# Side-chain swaps in a nanobody against bacterial chorismate mutase

The nanobody covers a surface of chorismate mutase where helices meet adjoining loops, and where charged side chains mingle with leucine, methionine and exposed backbone. All structures and binding changes here are computational predictions, with no measurement to confirm them.

Target sequence: MVRGIRGAIDTPENTEKAILDSSEKLLRKMLELNQIETEAIAAIFFSLTPDLNATFPAKAARRMGLINVPLLHMQEIAVPEMMQRVIRILILANLNSDQRDIRHVYLENARQLRPDIAWEEEK

Starting nanobody: QVQLVESGGGLVQPRGSLRLSCAASGFTSEILSMSWYRQAPGKEREMVSTINIIDGSTNYSDSVKGRFTISRDNAKNTVYLHMNSLKPEDTAVYYCNALAKRGLPWGQGTQVTVSS

Modelled complex:
């Protein structure tokens, strides 16, 4: 059964290194928390706010070794009050989990985007 | 399944050097990349370095770039972390992690302590 996993992170600056490091950090956390096997991934979608254009975040997935996973980029809708320098990831994967049991990942300042659904690690 | 075992941790003086090893066993042909993470007391686990097993490319966190080198020995299914110019801030438990086709296994960790 196909499930969607949401993630977001903001980056400290519009540079290739910051975009790739932030994208990898977010993607690894999404895979780990949901126990996603790479063979189960149907596609990974990245969106960037308009102020992030130094590189393609999909390069982070490739440097991790995800060479057979379809990857696509999108630009976020430029709403005037939107949070700056945000990378969002949507993973479509074959999982048996119910929609409400999916652990959505919001890191750094992006935690404030979806406090209603963001997974929080307990002590 | 892929199993990971770290070794080589210990007590070292500032500016000293240490080599960590991560030996992989089991279904090692499924491994896509291997990474070193570390966790200091009271802090979140953080990425240190990653090596892509397919093309050999490497990546480092800013805090270790220029001081640490990740490498691998394909014949032994082992990844190394060569740590130079060690600082007290490098004190942590170091963990090996793999991204595999099936799973994201972690090793048990090895303690690195840089004396102050």
């Amino acid at each position: 059964m196909v499930r969607g996993i949401r993630g977001a992170i903001d980056t400290p600056e519009n540079t290739e290194k910051a975009i790739l490091d932030s994208s990898e950090k977010l993607l690894r956390k999404m895979l780990e928390l949901n126990q996603i096997e790479t063979e189960a991934i149907a596609a990974i979608f990245f969106s960037l706010t308009p102020d992030l254009n130094a590189t393609f975040p999909a390069k982070a997935a490739r440097r991790m070794g995800l060479i057979n996973v379809p990857l696509l980029h999108m630009q976020e809708i430029a709403v005037p009050e939107m949070m700056q320098r945000v990378i969002r990831i949507l993973i479509l994967a074959n999982l048996n989990s119910d929609q409400r049991d999916i652990r959505h990942v919001y890191l750094e300042n992006a935690r404030q985007l979806r406090p209603d659904i963001a997974w929080e690690e307990e002590k | 399944q892929v199993q990971l075992v770290e070794s080589g941790g210990g007590l070292v003086q500032p500016r000293g050097s240490l080599r960590l090893s991560c030996a992989a066993s089991g279904f090692t042909s499924e491994i896509l990349s291997m990474s070193w993470y570390r966790q200091a007391p009271g802090k979140e686990r953080e990425m240190v370095s990653t090596i892509n097993i397919i093309d050999g490319s490497t990546n480092y966190s800013d805090s270790v770039k220029g001081r640490f080198t990740i490498s691998r020995d394909n014949a032994k299914n082992t990844v190394y972390l060569h740590m130079n110019s060690l600082k007290p801030e490098d004190t942590a438990v170091y963990y090996c992690n793999a991204l595999a086709k099936r799973g994201l296994p972690w090793g048990q960790g090895t303690q690195v302590t840089v004396s102050s």

Residues are numbered sequentially along each chain, not by an antibody scheme. Every swap is in the nanobody, and each variant is built on and compared with the incumbent, the best design so far.

## N52D/A100L

The predicted affinity class for N52D/A100L is severely compromised. In the incumbent, CDR2 residue N52 hydrogen-bonds to the backbone of target R62, while CDR3 residue A100 only grazes target T38. The variant cannot be placed reliably. Aspartate lacks asparagine's donor group, which may matter here, but the bulkier leucine could also contribute.

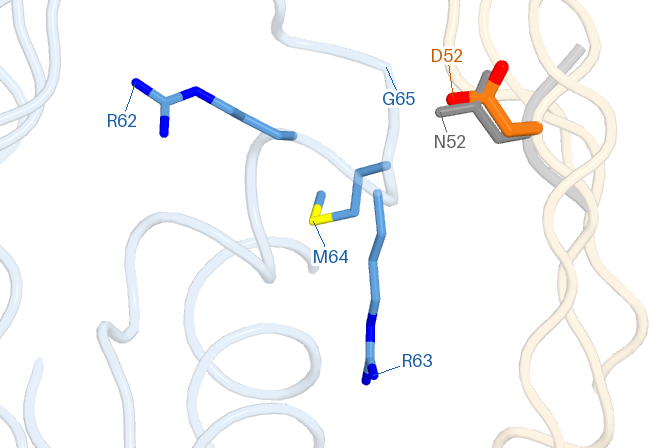
N52D laid onto the earlier pose near target R62 to G65, with the old side chain gray, the new one orange and target residues blue. The close-ups each come from a single predicted structure, whose polar contacts are dashed; the text counts only contacts that most of the models share.

## N59Y/L99D

Basically, N59Y/L99D pushes predicted binding far downward. N59 in CDR2 rests against target R63, and L99 in CDR3 against target T38, M64 and L66. No dependable binding geometry emerges. A carboxylate in that largely nonpolar patch is a plausible cause, although the tyrosine's effect is not separated.

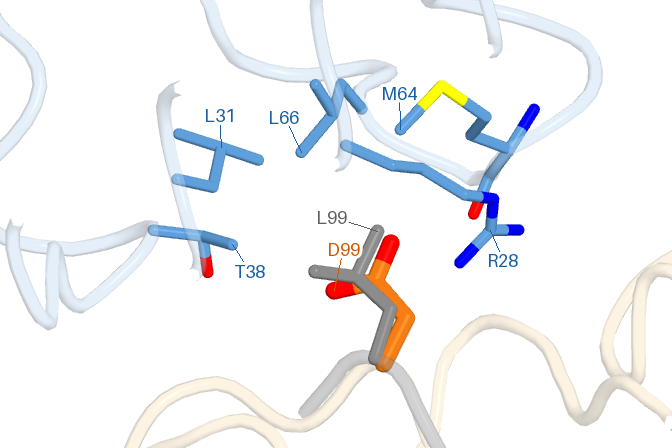
L99D laid onto the earlier pose near target T38, M64 and L66.

## L99M/L104T

L99M/L104T likely disfavors complex formation in the model. M99 keeps target M64 and reaches L31, but gives up T38 and L66. In CDR3, L104 lies against target L31 and E32, whereas the shorter T104 merely brushes E32. Reduced nonpolar coverage may explain the decline.

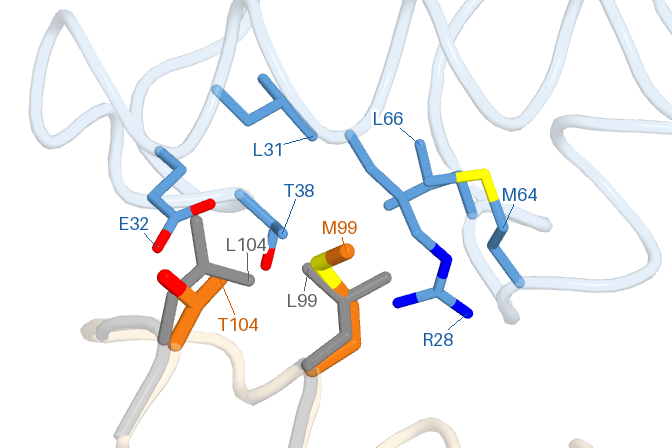
L99M/L104T with target L31, E32, T38, M64 and L66.

## N52G

Should N52G be made, recognition of the target is predicted to deteriorate sharply. Glycine forfeits the hydrogen bond to the target's R62 backbone. Nanobody S33 also stops packing against target M64, and nanobody S35 loses its bond to target R28. This single swap suggests that the asparagine helps seat its neighbors too.

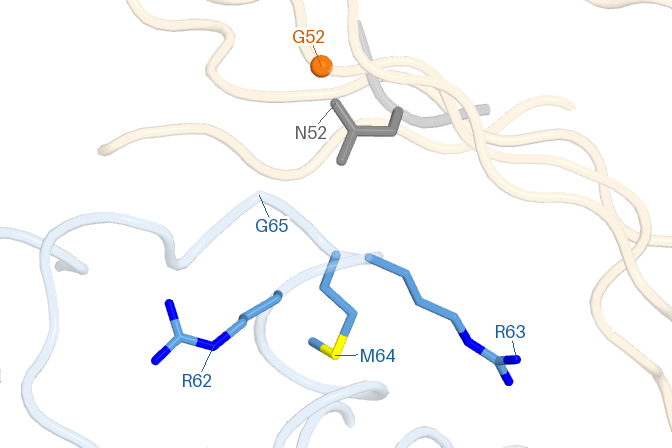
N52G beside target R62, R63, M64 and G65.

## A100T/R102K

The predicted affinity class for A100T/R102K is improved, and this variant becomes the incumbent. T100, like alanine, scarcely meets target T38. At the CDR3 position beside target E37, lysine retains arginine's packing and adds a salt bridge. That pairing may outweigh the contacts with T38 lost by nanobody L32, L99 and K101, though neither swap is tested alone.

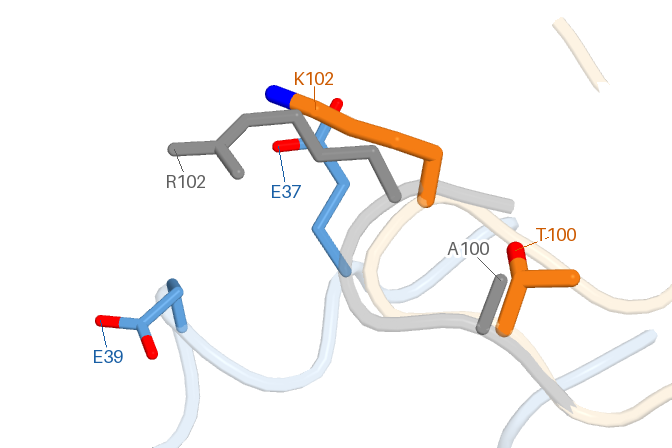
A100T/R102K near target E37 and E39.

## K101Q/L104F

Basically, K101Q/L104F moves predicted binding downward. In CDR3, Q101 preserves the backbone-to-backbone bond with target T38 and adds one with E39. L104, which now spans target R28, L31 and E32, gives way to a ring that misses L31, and nanobody K102 loses its packing against target E37. The extra hydrogen bonding apparently fails to compensate.

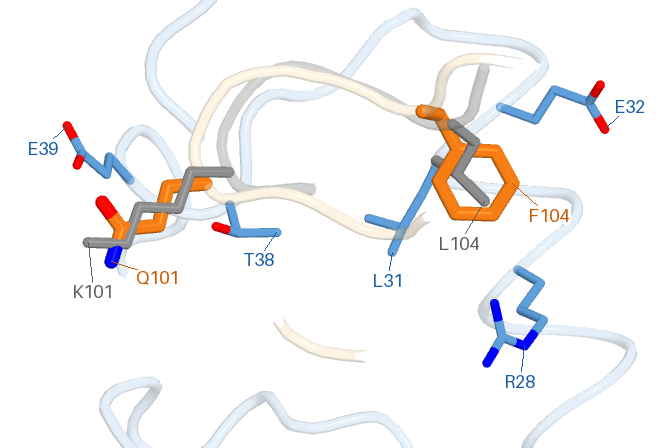
K101Q/L104F with target R28, L31, E32, T38 and E39.

## T100W/K102N

T100W/K102N is expected to disfavor complex formation. Despite its size, W100 makes no more than threonine's glancing contact with target T38. N102 still lies against target E37, but a neutral amide cannot form the salt bridge, a plausible source of the loss.

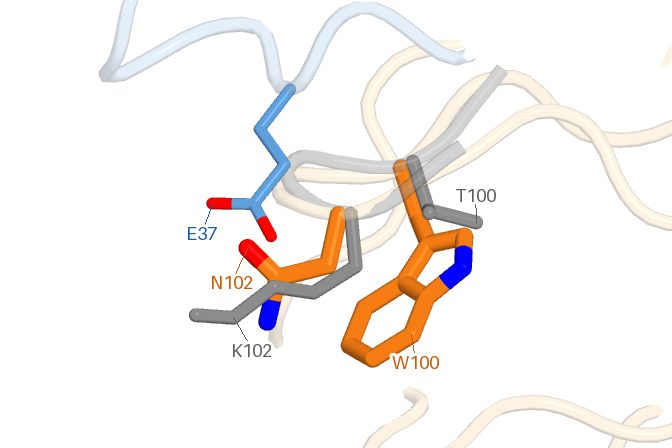
T100W/K102N near target E37.

## L99T/K102L

Should L99T/K102L be made, modelled recognition of the target will deteriorate. T99 hydrogen-bonds to the backbone of target M64 and exchanges leucine's contact with L66 for G65. L102 touches target E37 without pairing with its charge. The nanobody shifts, bringing framework Y37 and M47 onto target E24 and R63, respectively, while its L32, S33 and S35 lose contacts. The new arrangement seems a poor trade.

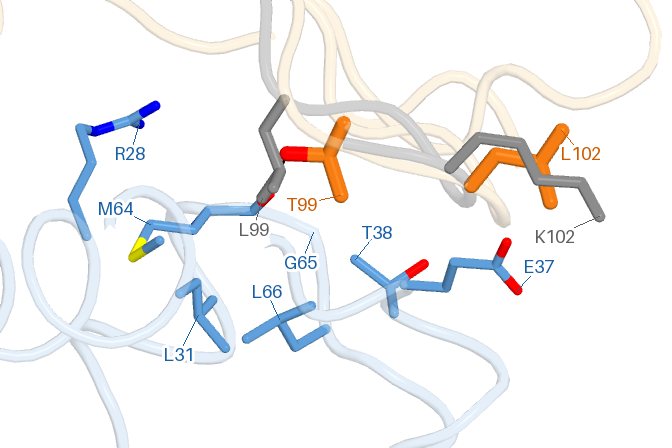
L99T/K102L with target E37, M64, G65 and L66.

## L99Y/T100K

For L99Y/T100K, the computed affinity class is severely compromised. The swaps replace the leucine lying against target M64 and L66 and the threonine skimming target T38, and the resulting complex is too uncertain to assign contacts. Tyrosine may be too bulky for the patch, though the added charge could also be responsible.

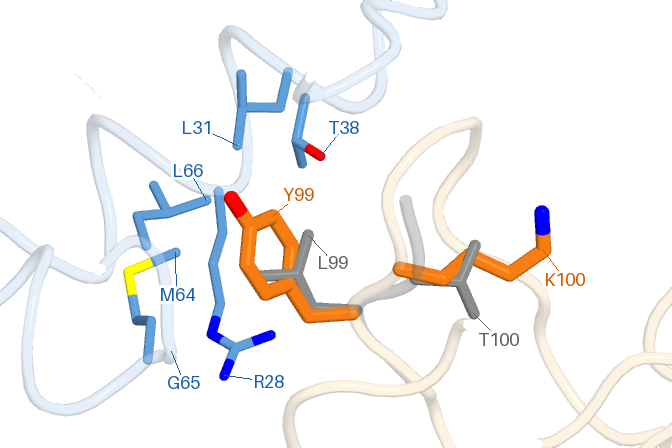
L99Y/T100K laid onto the earlier pose near target T38, M64 and L66.

## K102D/L104Y

Basically, K102D/L104Y sends expected binding downward. D102 replaces the salt bridge to target E37 with a like charge that hardly makes contact. Y104 leaves target R28, keeps L31 and E32, and reaches Q35 and the I36 backbone. The charge reversal may cost more than those additions return.

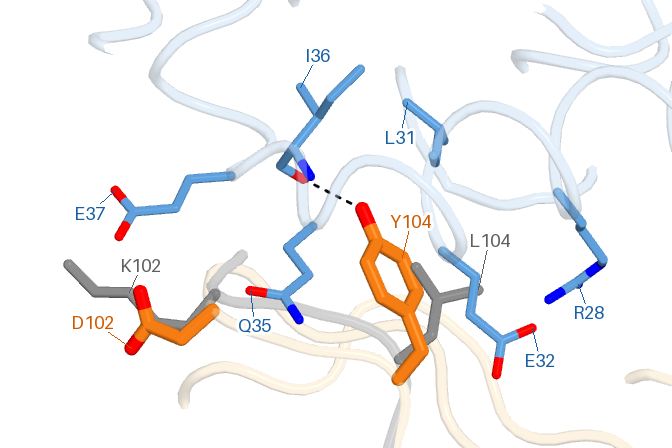
K102D/L104Y with target L31, E32, Q35, I36 and E37.

## N59T

By prediction, N59T likely disfavors complex formation. Threonine rests against target R63 just as asparagine does, so the contacts leave the decline unexplained.

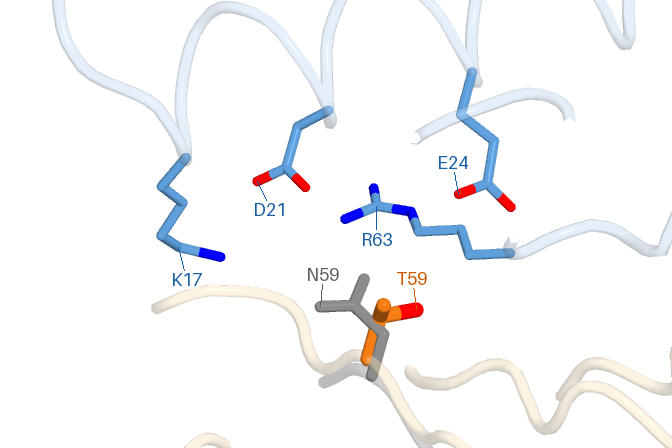
N59T among target K17, D21, E24 and R63.

## N59E

Should N59E be made, recognition of the target is expected to deteriorate greatly. Glutamate keeps the packing against target R63 and adds a salt bridge to it. However, nanobody N52 and Y60 lose their hydrogen bonds to target R62 and K17, respectively, and nanobody S33 loses its packing against target M64. With threonine also faring worse, the site appears to prefer asparagine's particular shape and polarity, even over a complementary charge.

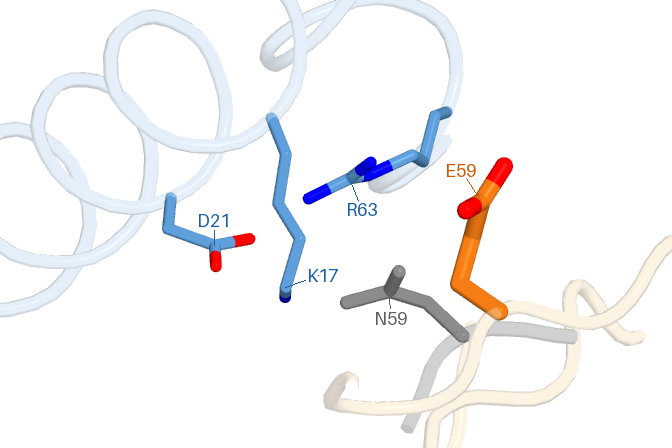
N59E with target K17, D21 and R63.

## I53M/L104M

The modelled affinity class for I53M/L104M is improved, making this the incumbent. Position 53 in CDR2 has no persistent target contact with either side chain, but neighboring I54 gains target G65. M104 covers target R28, L31 and E32, as leucine does. A subtle adjustment of fit is possible, but the contacts do not reveal which swap helps.

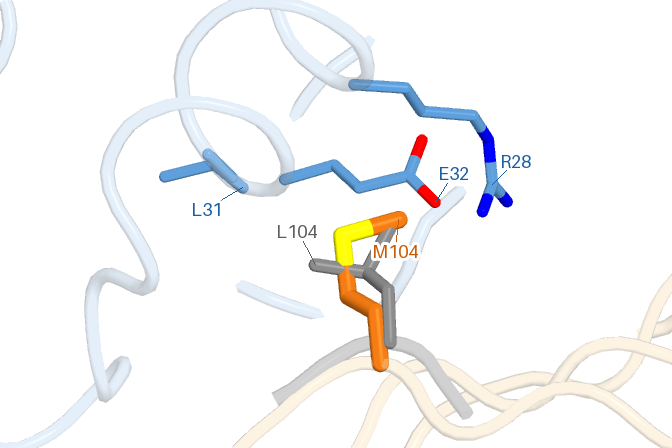
L104M against target R28, L31 and E32.

## L99R/K101E

Basically, L99R/K101E drives computed binding steeply downward. L99 contacts target M64 and L66, and K101 bonds to target T38 through its backbone. The variant yields no trustworthy placement. Arginine would bring charge into a nonpolar patch and glutamate would sit near target E37 and E39, so either could be unfavorable.

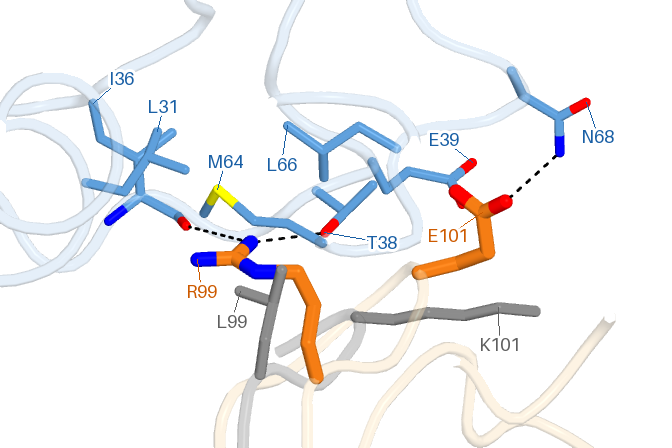
L99R/K101E laid onto the earlier pose near target T38, E39, M64 and L66.

## S33Q

S33Q is predicted to favor complex formation and is carried forward. In CDR1, serine touches target M64 and bonds to its backbone. Glutamine keeps the packing and instead hydrogen-bonds to target E24, R28 and the R63 backbone. Its longer reach and ability both to donate and to accept probably suit this mixed-charge site. Nanobody Y37 takes over from S35 in bonding to target R28, while nanobody D62 loses its salt bridge to target K17 and nanobody L99 leaves target L66.

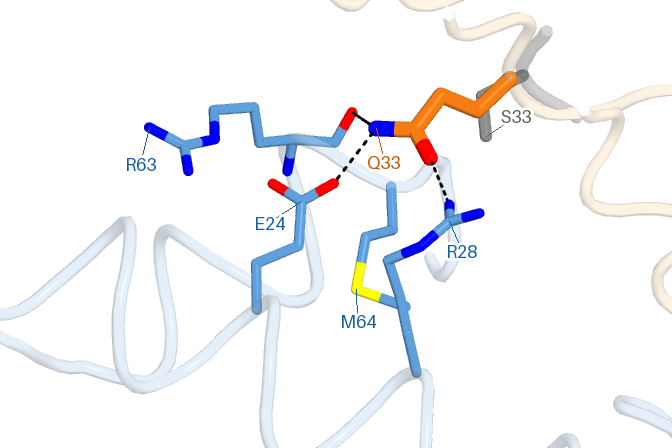
S33Q with target E24, R28, R63 and M64.

## L32M/N97W

Should L32M/N97W be made, predicted recognition of the target will deteriorate. In CDR1, M32 adds target T38 to leucine's contact with G65. At the base of CDR3, W97 replaces asparagine's hydrogen bond to target R28 with packing and bonds to target E32 instead. Nanobody M104 also loses target R28, though it gains L31. Disturbing the partners of R28 may be the cost, but the swaps are not separated.

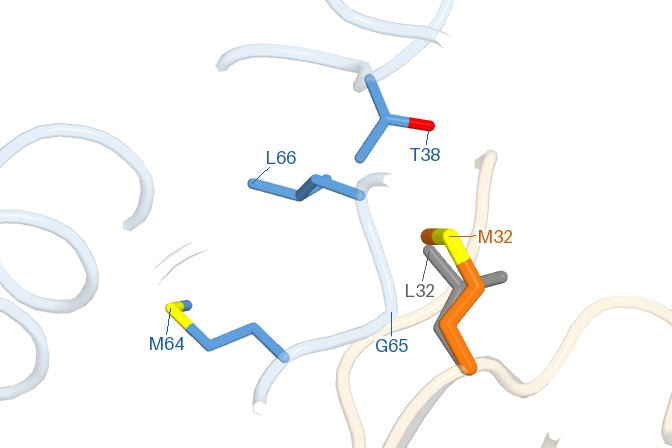
L32M near target T38, M64, G65 and L66.

## What the target asks of a binder

The best design carries S33Q/I53M/A100T/R102K/L104M. It is predicted to bind far better than the starting nanobody, with a confidently modelled interface.

Final nanobody: QVQLVESGGGLVQPRGSLRLSCAASGFTSEILQMSWYRQAPGKEREMVSTINMIDGSTNYSDSVKGRFTISRDNAKNTVYLHMNSLKPEDTAVYYCNALTKKGMPWGQGTQVTVSS

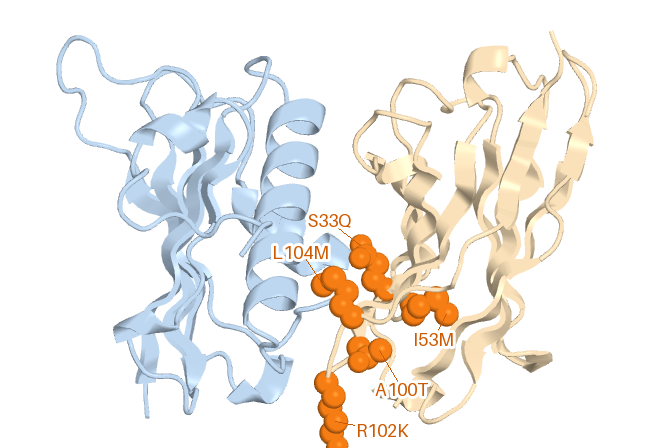
The whole final complex, with the target pale blue, the nanobody pale orange and side chains that differ from the start as orange spheres.

The predictions favor neutral amides at the polar center. Nanobody Q33 links target E24, R28 and R63; N52 holds the target's R62 backbone; and N59, in the final model, bonds to target K17 and D21. Single swaps support all three choices. Nanobody Y37 and N97 also bond to target R28, while the K101 backbone and W106 engage target T38 and E32, respectively.

Evidence elsewhere comes from paired swaps and is less certain. It favors leucine at nanobody position 99 against target M64, and a flexible, nonpolar methionine at 104 along the helix bearing target R28 and E32. Lysine is favored at 102, although its salt bridge to target E37 does not persist in the final model.

The predictions argue against replacing N52 or N59, putting charge or a ring at 99, enlarging 100 much beyond threonine, removing the positive charge at 102, or placing an aromatic at 104. On this surface, a new salt bridge or hydrogen bond can accompany weaker predicted binding when established contacts are lost.